Designing a minibinder against a Bacteroidota lipocalin-like domain-containing protein

The surface this binder covers is made of a strand, its flanking loops and a neighbouring helix. It belongs to a lipocalin-like domain-containing protein from Bacteroidota.

Target sequence: MKTLTNLLFLMLITLSLSCSKNDSLANRENTNNNSTNVENSNNTNYDTLCTFQSIVLDTSDLVSINKTSIIYNWKLIAYADLSDCSFITEPKDIEKSVEINFKDSENVSGHTLGNTFEGKYLIQNDSIQFIDLLITLVKEPEWGEKFTYAIYNSDLVTIKNDTLIIYYSQSKKAMIFSKQ

Starting binder: NEEVKAIILETLEEVGLDELFRPNDSVTLEEVVRSLEVEIIDGNAYADMYDRNGRLHRVQVDPDGSVILRLLN

Computed backbone of the complex, before any changes:
């Protein structure tokens, strides 16, 4: 009976008030105004595609992955921003890695630099959704912090050779992993 | 309850999830957290909150101050 009353926890919608979020987030992503070059956003052509270590990061022609190919342990090696083809790679002086382990067709677990997580996932064609996700929230360096945000915003997935790519934030960004 | 809400607010900001839990840019995370209903069960504090994509999360604050976030189905 008391567990059934947890439904009373339903949150009401927020109130609108003067906001204070203007702490510049160093997204450095300029709104795509007069940008040219480098990125294939408005021009589909192979010379301008965003590439990381010879892997093309292009969401326009994703193919469905073989779902069993993802069942492995993967180490994060880069974050990508597809709007300007920029990358953040794994820092050299960290003692731990960020890893995601797809344990079977339903279950996922792993860790960041300071946190652990577990939950379930669903892949449909080229889309991925994390569900029932439980994660600890300990402050950690940016390398791990970005993963926590990204996993909640993941939308597309592909595997090319031994590289797993999970796109997030409306497929404008990506996490790039190598097999462990 | 106010101490629990302060922990939730500080934690979400420190781990970079403040934007996820604001319904739009005109609402601060502090405003969202202030409206939470906190329930204490067996010493743990719980609060449910929606993210900006409409998904429901449960924040748990343990007696030692540890915070866990669970995406609810």
């Amino acid at each position: 009976m008391k567990t059934l009353t947890n439904l009373l926890f339903l949150m009401l919608i927020t109130l609108s008030l003067s906001c204070s979020k203007n702490d510049s987030l160093a997204n450095r992503e300029n709104t795509n105004n007069n940008s040219t070059n480098v990125e294939n956003s408005n021009n589909t052509n192979y010379d301008t595609l965003c590439t990381f270590q010879s892997i093309v990061l292009d969401t326009s022609d994703l193919v469905s992955i073989n779902k069993t190919s993802i069942i492995y342990n993967w180490k994060l090696i880069a974050y990508a921003d597809l709007s300007d083809c920029s990358f953040i790679t794994e820092p050299k002086d960290i003692e731990k890695s960020v890893e995601i382990n797809f344990k079977d067709s339903e279950n996922v677990s792993g860790h960041t630099l300071g946190n652990t997580f577990e939950g379930k996932y669903l892949i449909q064609n080229d889309s991925i959704q994390f569900i029932d996700l439980l994660i600890t929230l300990v402050k950690e360096p940016e390398w791990g912090e970005k993963f926590t945000y990204a996993i909640y915003n993941s939308d597309l997935v592909t595997i090319k050779n031994d590289t797993l790519i999970i796109y997030y934030s409306q497929s404008k960004k990506a996490m790039i992993f190598s097999k462990q | 309850n106010e101490e629990v809400k302060a922990i939730i607010l500080e934690t979400l900001e420190e781990v970079g999830l403040d934007e996820l839990f604001r319904p739009n840019d005109s609402v601060t995370l502090e405003e969202v957290v202030r409206s939470l209903e906190v329930e204490i069960i067996d010493g743990n504090a719980y609060a449910d909150m929606y993210d900006r994509n409409g998904r429901l999360h449960r924040v748990q604050v343990d007696p030692d101050g540890s915070v866990i976030l669970r995406l609810l189905n």

The binder has 73 residues, so every residue numbered above 100 is the target's. At the start, the binder's fourth strand pairs with the target backbone from Leu133 to Leu137, and its second helix lies against Thr148, Tyr149 and Tyr152. All structures and outcomes here are computed predictions, with nothing measured in a lab. Each variant is compared with the parent sequence, meaning the best design up to that point.

1. Problem: In the starting binder, Glu39 has no stable contact with the target, and the terminal Asn73 grazes Ile131 and Asp132. Report the expected binding outcome of E39K with N73Y. Solution: Likely much impaired, so the parent sequence stays. Neither new residue holds on to the target, and the binder shifts. Tyrosine may fit poorly at the terminus, but the contacts do not explain so large a loss.

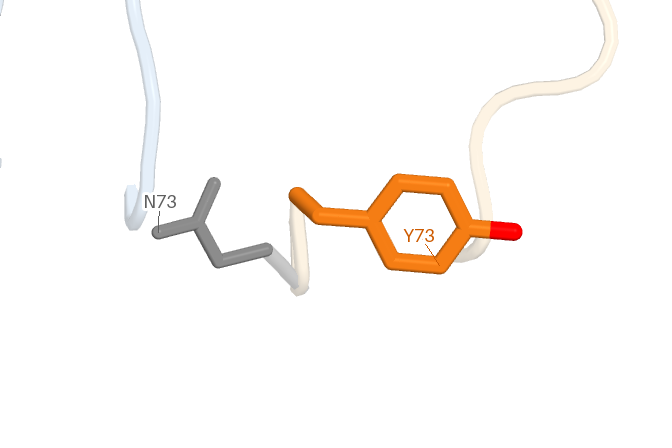
N73Y, with the old side chain gray and the new one orange; target residues, blue in close-ups, are too distant to appear here. In every panel, a dashed line is a polar contact in that particular model; the text follows the consensus of the predictions, so the two can differ.

2. Problem: Asp18 in helix 2 and Gln60 in strand 3 make no lasting target contact. Do D18E and Q60R cost anything in binding? Solution: No, predicted binding improves, and both replacements are carried forward. Neither new side chain engages the target, but the binder resettles, with Leu69 against Ile135 and a backbone hydrogen bond between Asn73 and Asp132. The benefit appears indirect and cannot be assigned to either replacement.

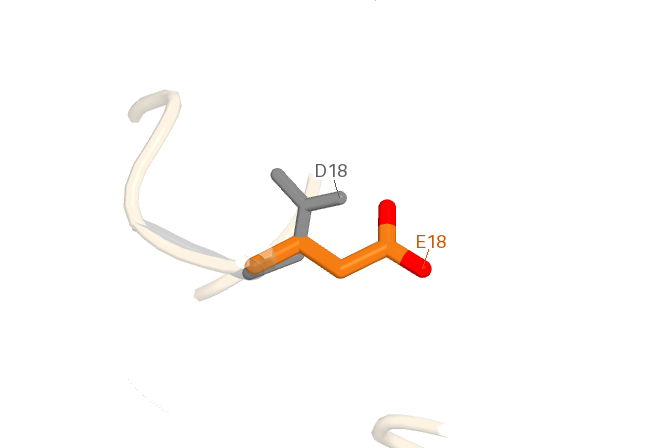
D18E, with no target residue near enough to be drawn.

3. Problem: Ile7 in helix 1 has no regular target partner, while Leu20 in helix 2 rests against Tyr149 and Tyr152. What do I7T and L20K do to affinity? Solution: They sharply lower predicted affinity and are dropped. No reliable bound arrangement emerges. A charge may be unwelcome against the tyrosine rings, or threonine may weaken the binder's own fold.

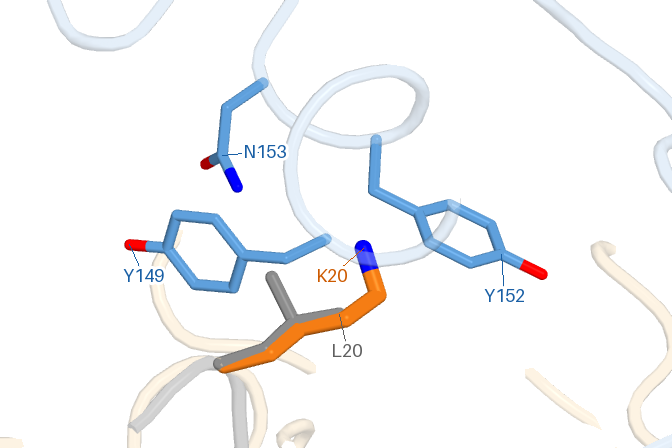
L20K beside target Tyr149, Tyr152 and Asn153.

4. Problem: In strand 4, Val67 meets Leu137 through both backbone hydrogen bonding and packing, and Arg70 lies on Leu134. Report the expected outcome of V67F with R70V. Solution: Binding is likely far weaker than for the parent sequence, which is kept. The variant cannot be placed on the target with confidence. A bulky ring might crowd the strand pairing, though the loss of arginine could also contribute.

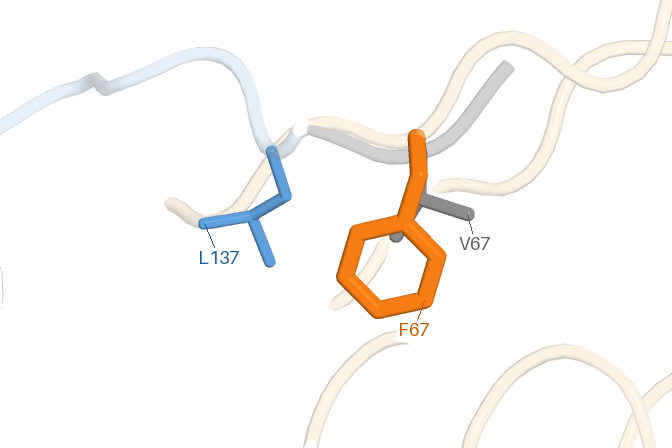
V67F beside target Leu137.

5. Problem: Arg70 lies on Leu134, and Asn73 shares a backbone hydrogen bond with Asp132. Do R70Y and N73L cost any binding? Solution: Yes, predicted binding falls, and the pair is discarded. Tyr70 still meets Leu134, but Leu73 comes away from the target. In the shifted complex, binder Arg55 gives up a hydrogen bond to the Phe130 backbone and leans on Tyr152. A poorer fit around the binder's tail is one possible cause.

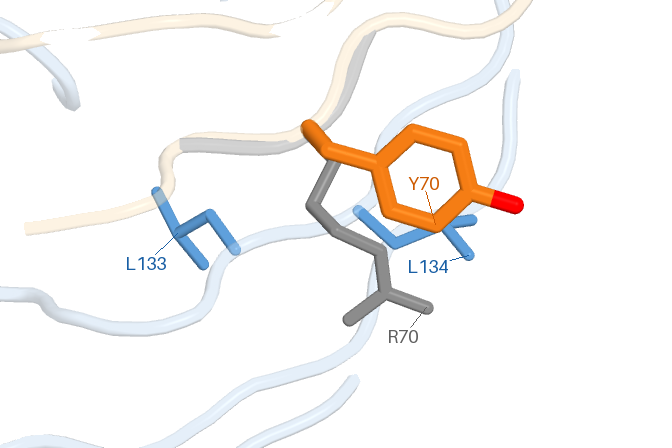
R70Y with target Leu133 and Leu134.

6. Problem: Glu3 in helix 1 lacks a stable target contact, and Glu19 in helix 2 only brushes Tyr149. What do E3N and E19A do to affinity? Solution: Nothing meaningful; predicted affinity holds steady, and the parent sequence stays. Asn3 remains unengaged and Ala19 still brushes Tyr149, suggesting that neither charge matters much. The backbone bond from Asn73 to Asp132 disappears, so that bond alone seems dispensable.

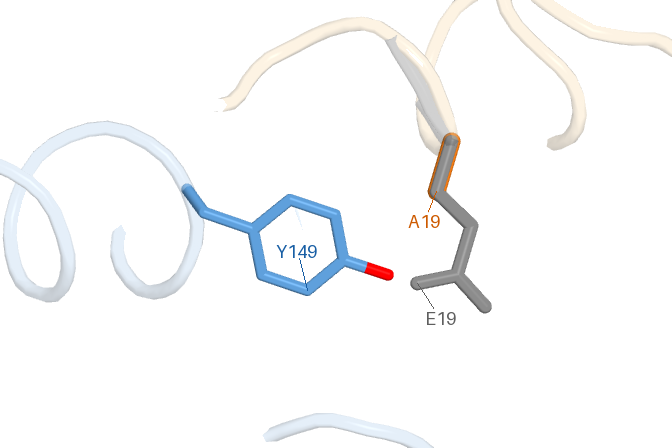
E19A next to target Tyr149.

7. Problem: Thr11 in helix 1 touches Leu137. Leu69 in strand 4 pairs with the Ile135 backbone and nestles among Ile135, Leu137 and Tyr152. Report the expected outcome of T11Y with L69V. Solution: Binding is likely severely impaired, and neither replacement is kept. With no dependable structure of the complex, the reason is uncertain. The shorter valine may underfill this hydrophobic site, or tyrosine may crowd Leu137.

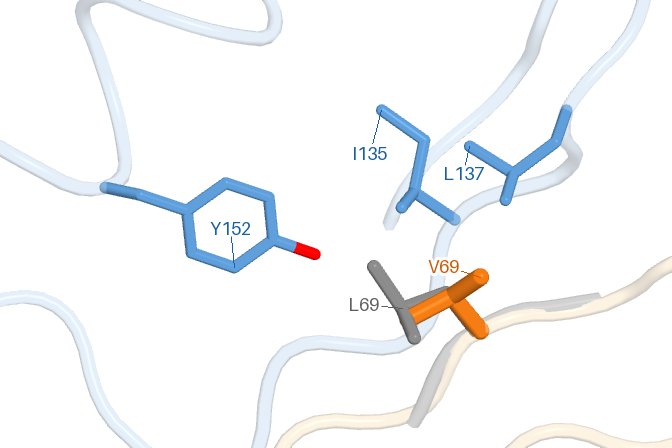
L69V among target Ile135, Leu137 and Tyr152.

8. Problem: Leu20 rests against Tyr149 and Tyr152, and Arg70 against Leu134. Is there a binding cost to L20W with R70L? Solution: No cost is predicted; binding holds, and the parent sequence remains. Trp20 keeps both tyrosines and reaches Asn153, while Leu70 touches Asp132 and Leu134. The binder moves, gaining hydrogen bonds such as Arg55 to Asn153 and losing others such as Gly16 to Glu145. These changes may cancel, and position 20 appears to have room for a large aromatic group.

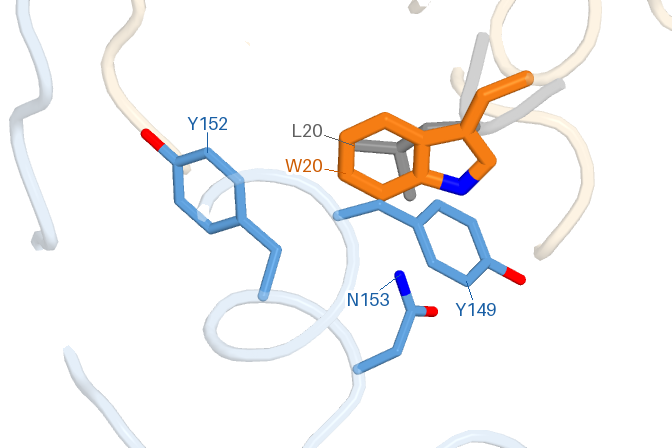
L20W with target Tyr149, Tyr152 and Asn153.

9. Problem: Glu10 in helix 1 makes no lasting target contact, while Val67 pairs with and leans on Leu137. What do E10D and V67D do to affinity? Solution: They lower computed affinity and are not retained. Asp10 stays unengaged and Asp67 keeps both kinds of contact, but the binder shifts, losing Leu69's packing against Ile135 and Asn73's bond to Asp132. A carboxylate is probably a poor neighbour for the nonpolar Leu137.

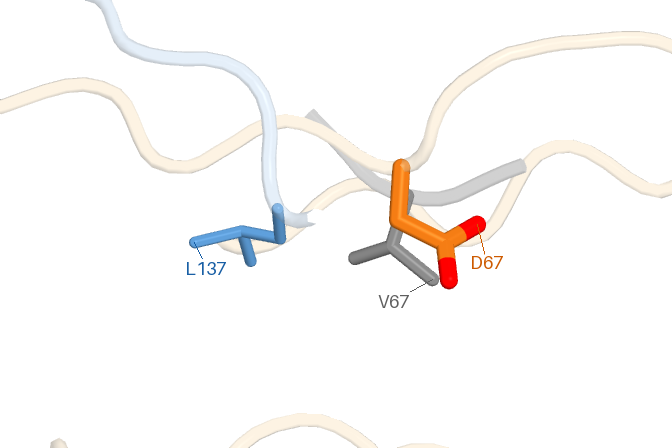
V67D next to target Leu137.

10. Problem: Glu14 in helix 1 lies against Lys139, and Ile68 in strand 4 against Leu134. Report the expected outcome of E14D with I68S. Solution: Binding is likely improved, and this variant becomes the parent sequence. Asp14 still meets Lys139, Ser68 only skims Leu134 through Leu137, and Leu69 no longer presses against Ile135. The contacts do not explain the gain, though they suggest that position 68 needs no hydrophobic bulk.

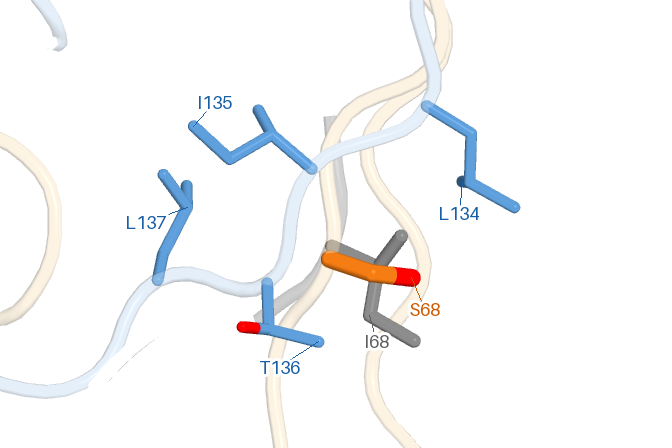
I68S alongside target Leu134, Ile135, Thr136 and Leu137.

11. Problem: Leu12 in helix 1 grazes Leu137. Leu69 pairs with the Ile135 backbone and sits against Leu137 and Tyr152. Do L12F and L69Q cost anything in binding? Solution: Yes, a large loss is predicted, and both are dropped. Phe12 now presses on Leu137, and Gln69 keeps the old contacts while adding a hydrogen bond to Tyr152. That bond may not repay the cost of burying a polar amide, or phenylalanine may strain the binder's core.

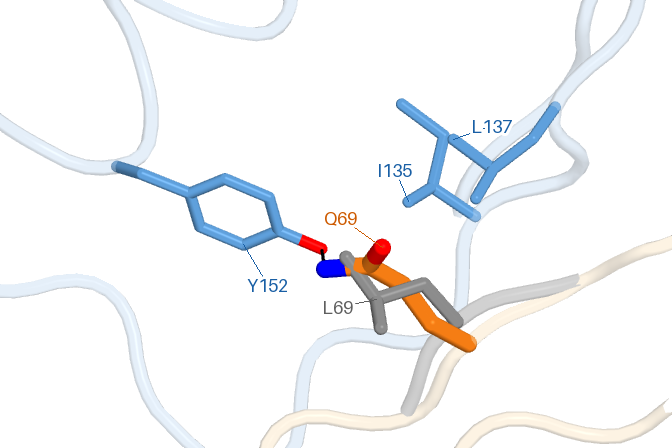
L69Q with target Ile135, Leu137 and Tyr152.

12. Problem: Glu13 in helix 1 has no regular target partner, and Leu17 in helix 2 fits against Thr148 and Tyr149. What do E13R and L17Y do to affinity? Solution: They greatly lower modelled affinity, so the parent sequence stands. Arg13 finds no partner, while Tyr17 touches Leu137 and hydrogen bonds to Thr148. The binder shifts and gains contacts near Asp132, but Gly16 loses its bond to Glu145. The larger ring plausibly spoils the close fit against the target helix.

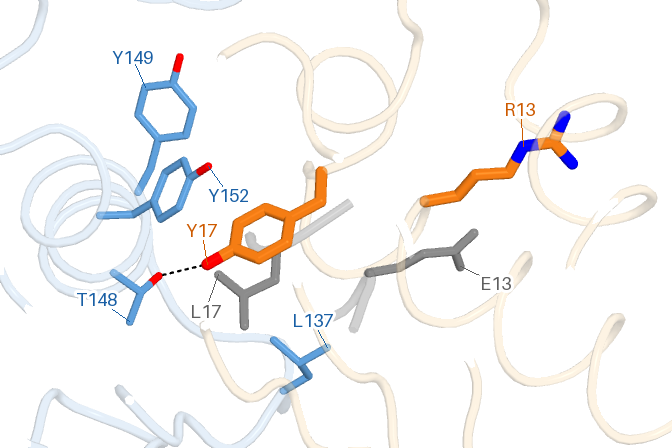
L17Y and E13R, shown with target Leu137, Thr148, Tyr149 and Tyr152.

13. Problem: Glu13 is unengaged, and Arg55 in strand 3 hydrogen bonds to the Phe130 backbone. Report the expected outcome of E13K with R55N. Solution: Binding is likely improved, and both replacements join the parent sequence. Neither new residue has a stable target contact. However, Val15 now reaches Val138, and Asn73 bonds to the Phe130 backbone and rests on Ile131. Removing the long arginine may make room for the binder's tail.

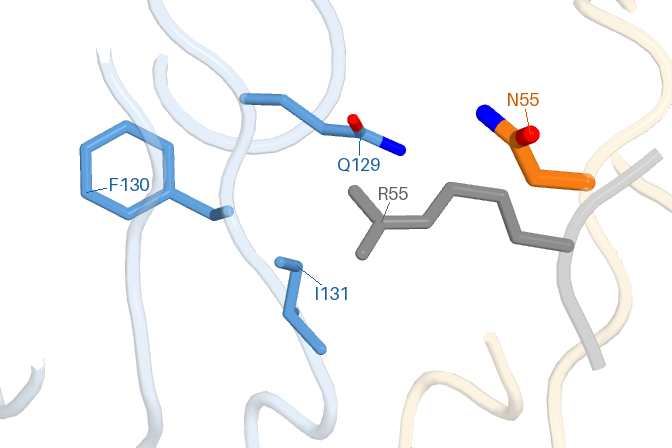
R55N near target Gln129, Phe130 and Ile131.

14. Problem: Leu69 pairs with Ile135 and touches Leu137 and Tyr152. Asn73 bonds to the backbones of Phe130 and Asp132 and rests on Ile131. Do L69I and N73Q cost any binding? Solution: Yes, predicted binding drops steeply, and the variant is set aside. Ile69 keeps its partners and adds packing against Ile135, and Leu71 gains a backbone bond to Asp132, but Gln73 loses its hold. The longer amide may miss the target backbone, or isoleucine's branching near the main chain may fit poorly.

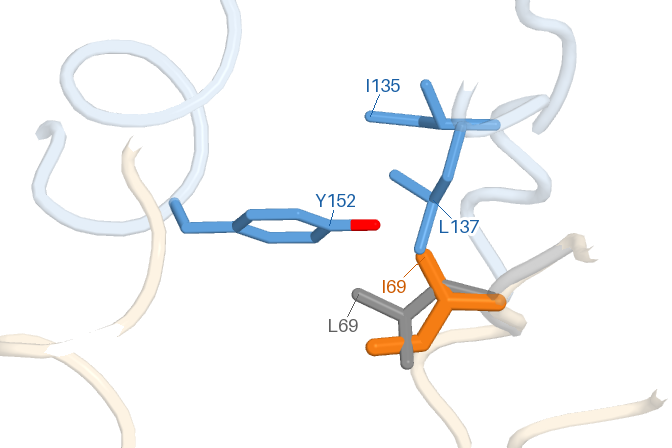
L69I among target Ile135, Leu137 and Tyr152.

15. Problem: Tyr50 in strand 2 makes no lasting target contact, while Leu69 meets Ile135, Leu137 and Tyr152. What do Y50Q and L69M do to affinity? Solution: Expected affinity is essentially unchanged, and the parent sequence is kept. Met69 reproduces leucine's contacts, although Gly16 loses its bond to Glu145. Being flexible, nonpolar and unbranched, methionine seems able to fill the same space.

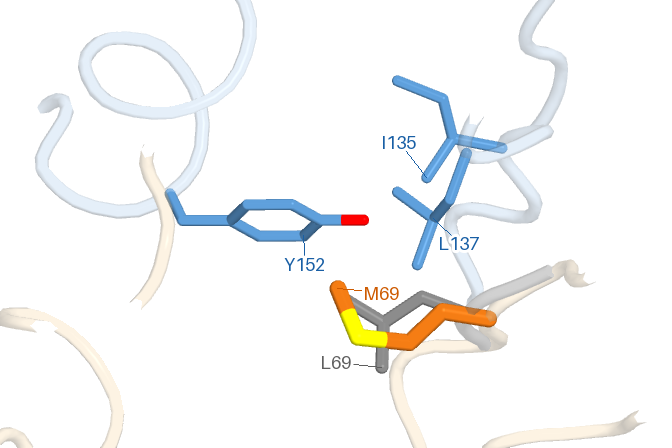
L69M with target Ile135, Leu137 and Tyr152.

16. Problem: Lys13 has no stable target contact, and Ser68 skims Leu134 through Leu137. Report the expected outcome of K13E with S68Y. Solution: Binding is likely comparable, and neither replacement is adopted. Glu13 is unengaged, and Tyr68 lies on Thr136. Position 68 again looks tolerant. Restoring Glu13 without evident harm also hints that R55N drove the gain in variant 13, unless the two replacements here offset each other.

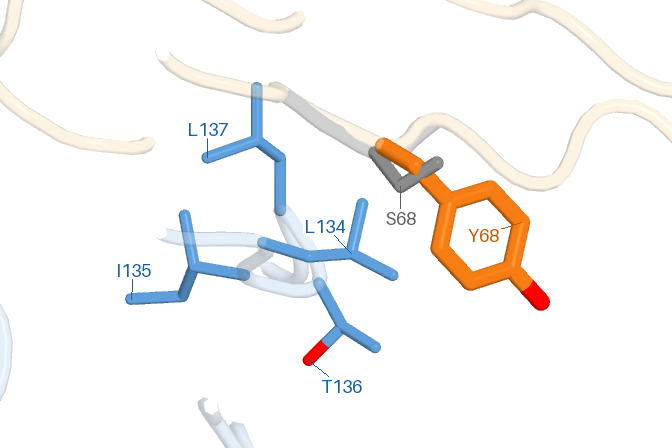
S68Y alongside target Leu134, Ile135, Thr136 and Leu137.

17. Problem: Arg70 now forms a salt bridge with Asp132 as well as touching Leu134. Its strand neighbour Leu71 pairs with the Leu133 backbone and lies against Leu133 and Tyr152. Do R70W and L71V cost anything in binding? Solution: Yes, the predicted loss is large, and the parent sequence stays. Trp70 keeps only Leu134, while Val71 retains leucine's partners and adds a backbone bond to Asp132. The binder shifts, parting Val15 from Val138 and breaking Asn73's bond to Asp132. Variant 8 did without Arg70, so the lost salt bridge may be only part of the cause; tryptophan's bulk or valine's shorter reach could also matter.

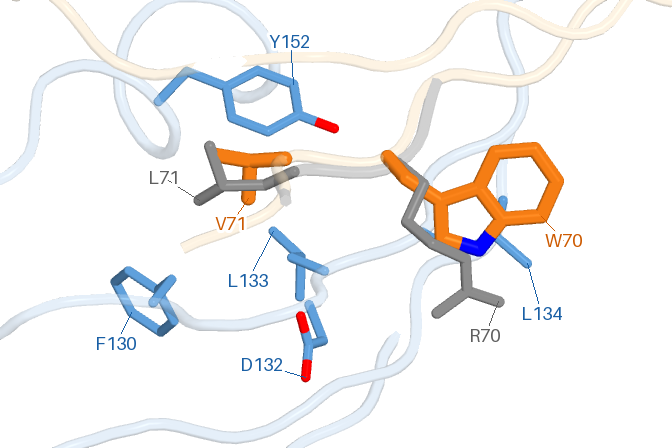
L71V and R70W with target Phe130, Asp132, Leu133, Leu134 and Tyr152.

The best design overall is variant 13, which carries D18E, Q60R, E14D, I68S, E13K and R55N. It is predicted to bind far better than the starting binder, with a confidently modelled interface.

Final binder: NEEVKAIILETLKDVGLEELFRPNDSVTLEEVVRSLEVEIIDGNAYADMYDRNGNLHRVRVDPDGSVSLRLLN

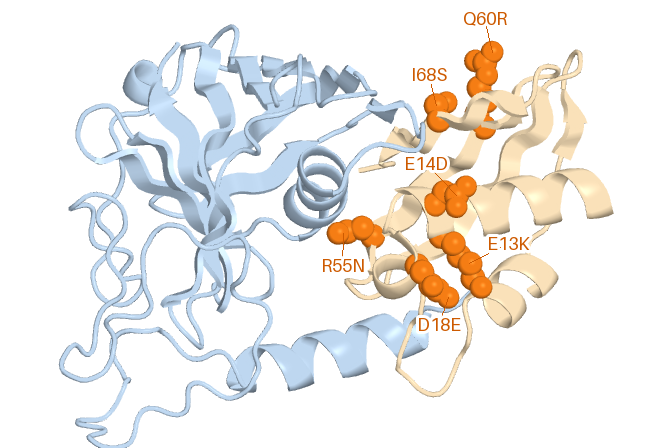
The whole final complex, with the target pale blue, the binder pale orange and side chains that differ from the start as orange spheres.

For this target, the predictions favor a binder strand whose positions 67, 69 and 71 pair with the backbones of Leu137, Ile135 and Leu133, with nonpolar side chains covering Leu137, Leu133 and Tyr152. Because replacements come in pairs, individual preferences are inferences: valine at 67, leucine or methionine at 69, and leucine at 71. Against the target helix, the predictions favor leucine at 17 and a hydrophobic residue, leucine or tryptophan, at 20. Thr11 and Val15 add cover over Leu137, and His57 over Tyr152.

Around this core, the favored design is polar. Asp14 lies beside Lys139, Asn53 bonds to Asn153, Arg70 pairs with Asp132, and Asn73 reaches the target backbone, perhaps helped by a shorter residue at 55. Positions 3, 13, 19, 50 and 68 appear more forgiving. The predictions argue against charge at 20 or 67, large rings at 11, 17 or 67, a polar residue at 69, beta-branched side chains at 69 or 71, and replacing Asn73.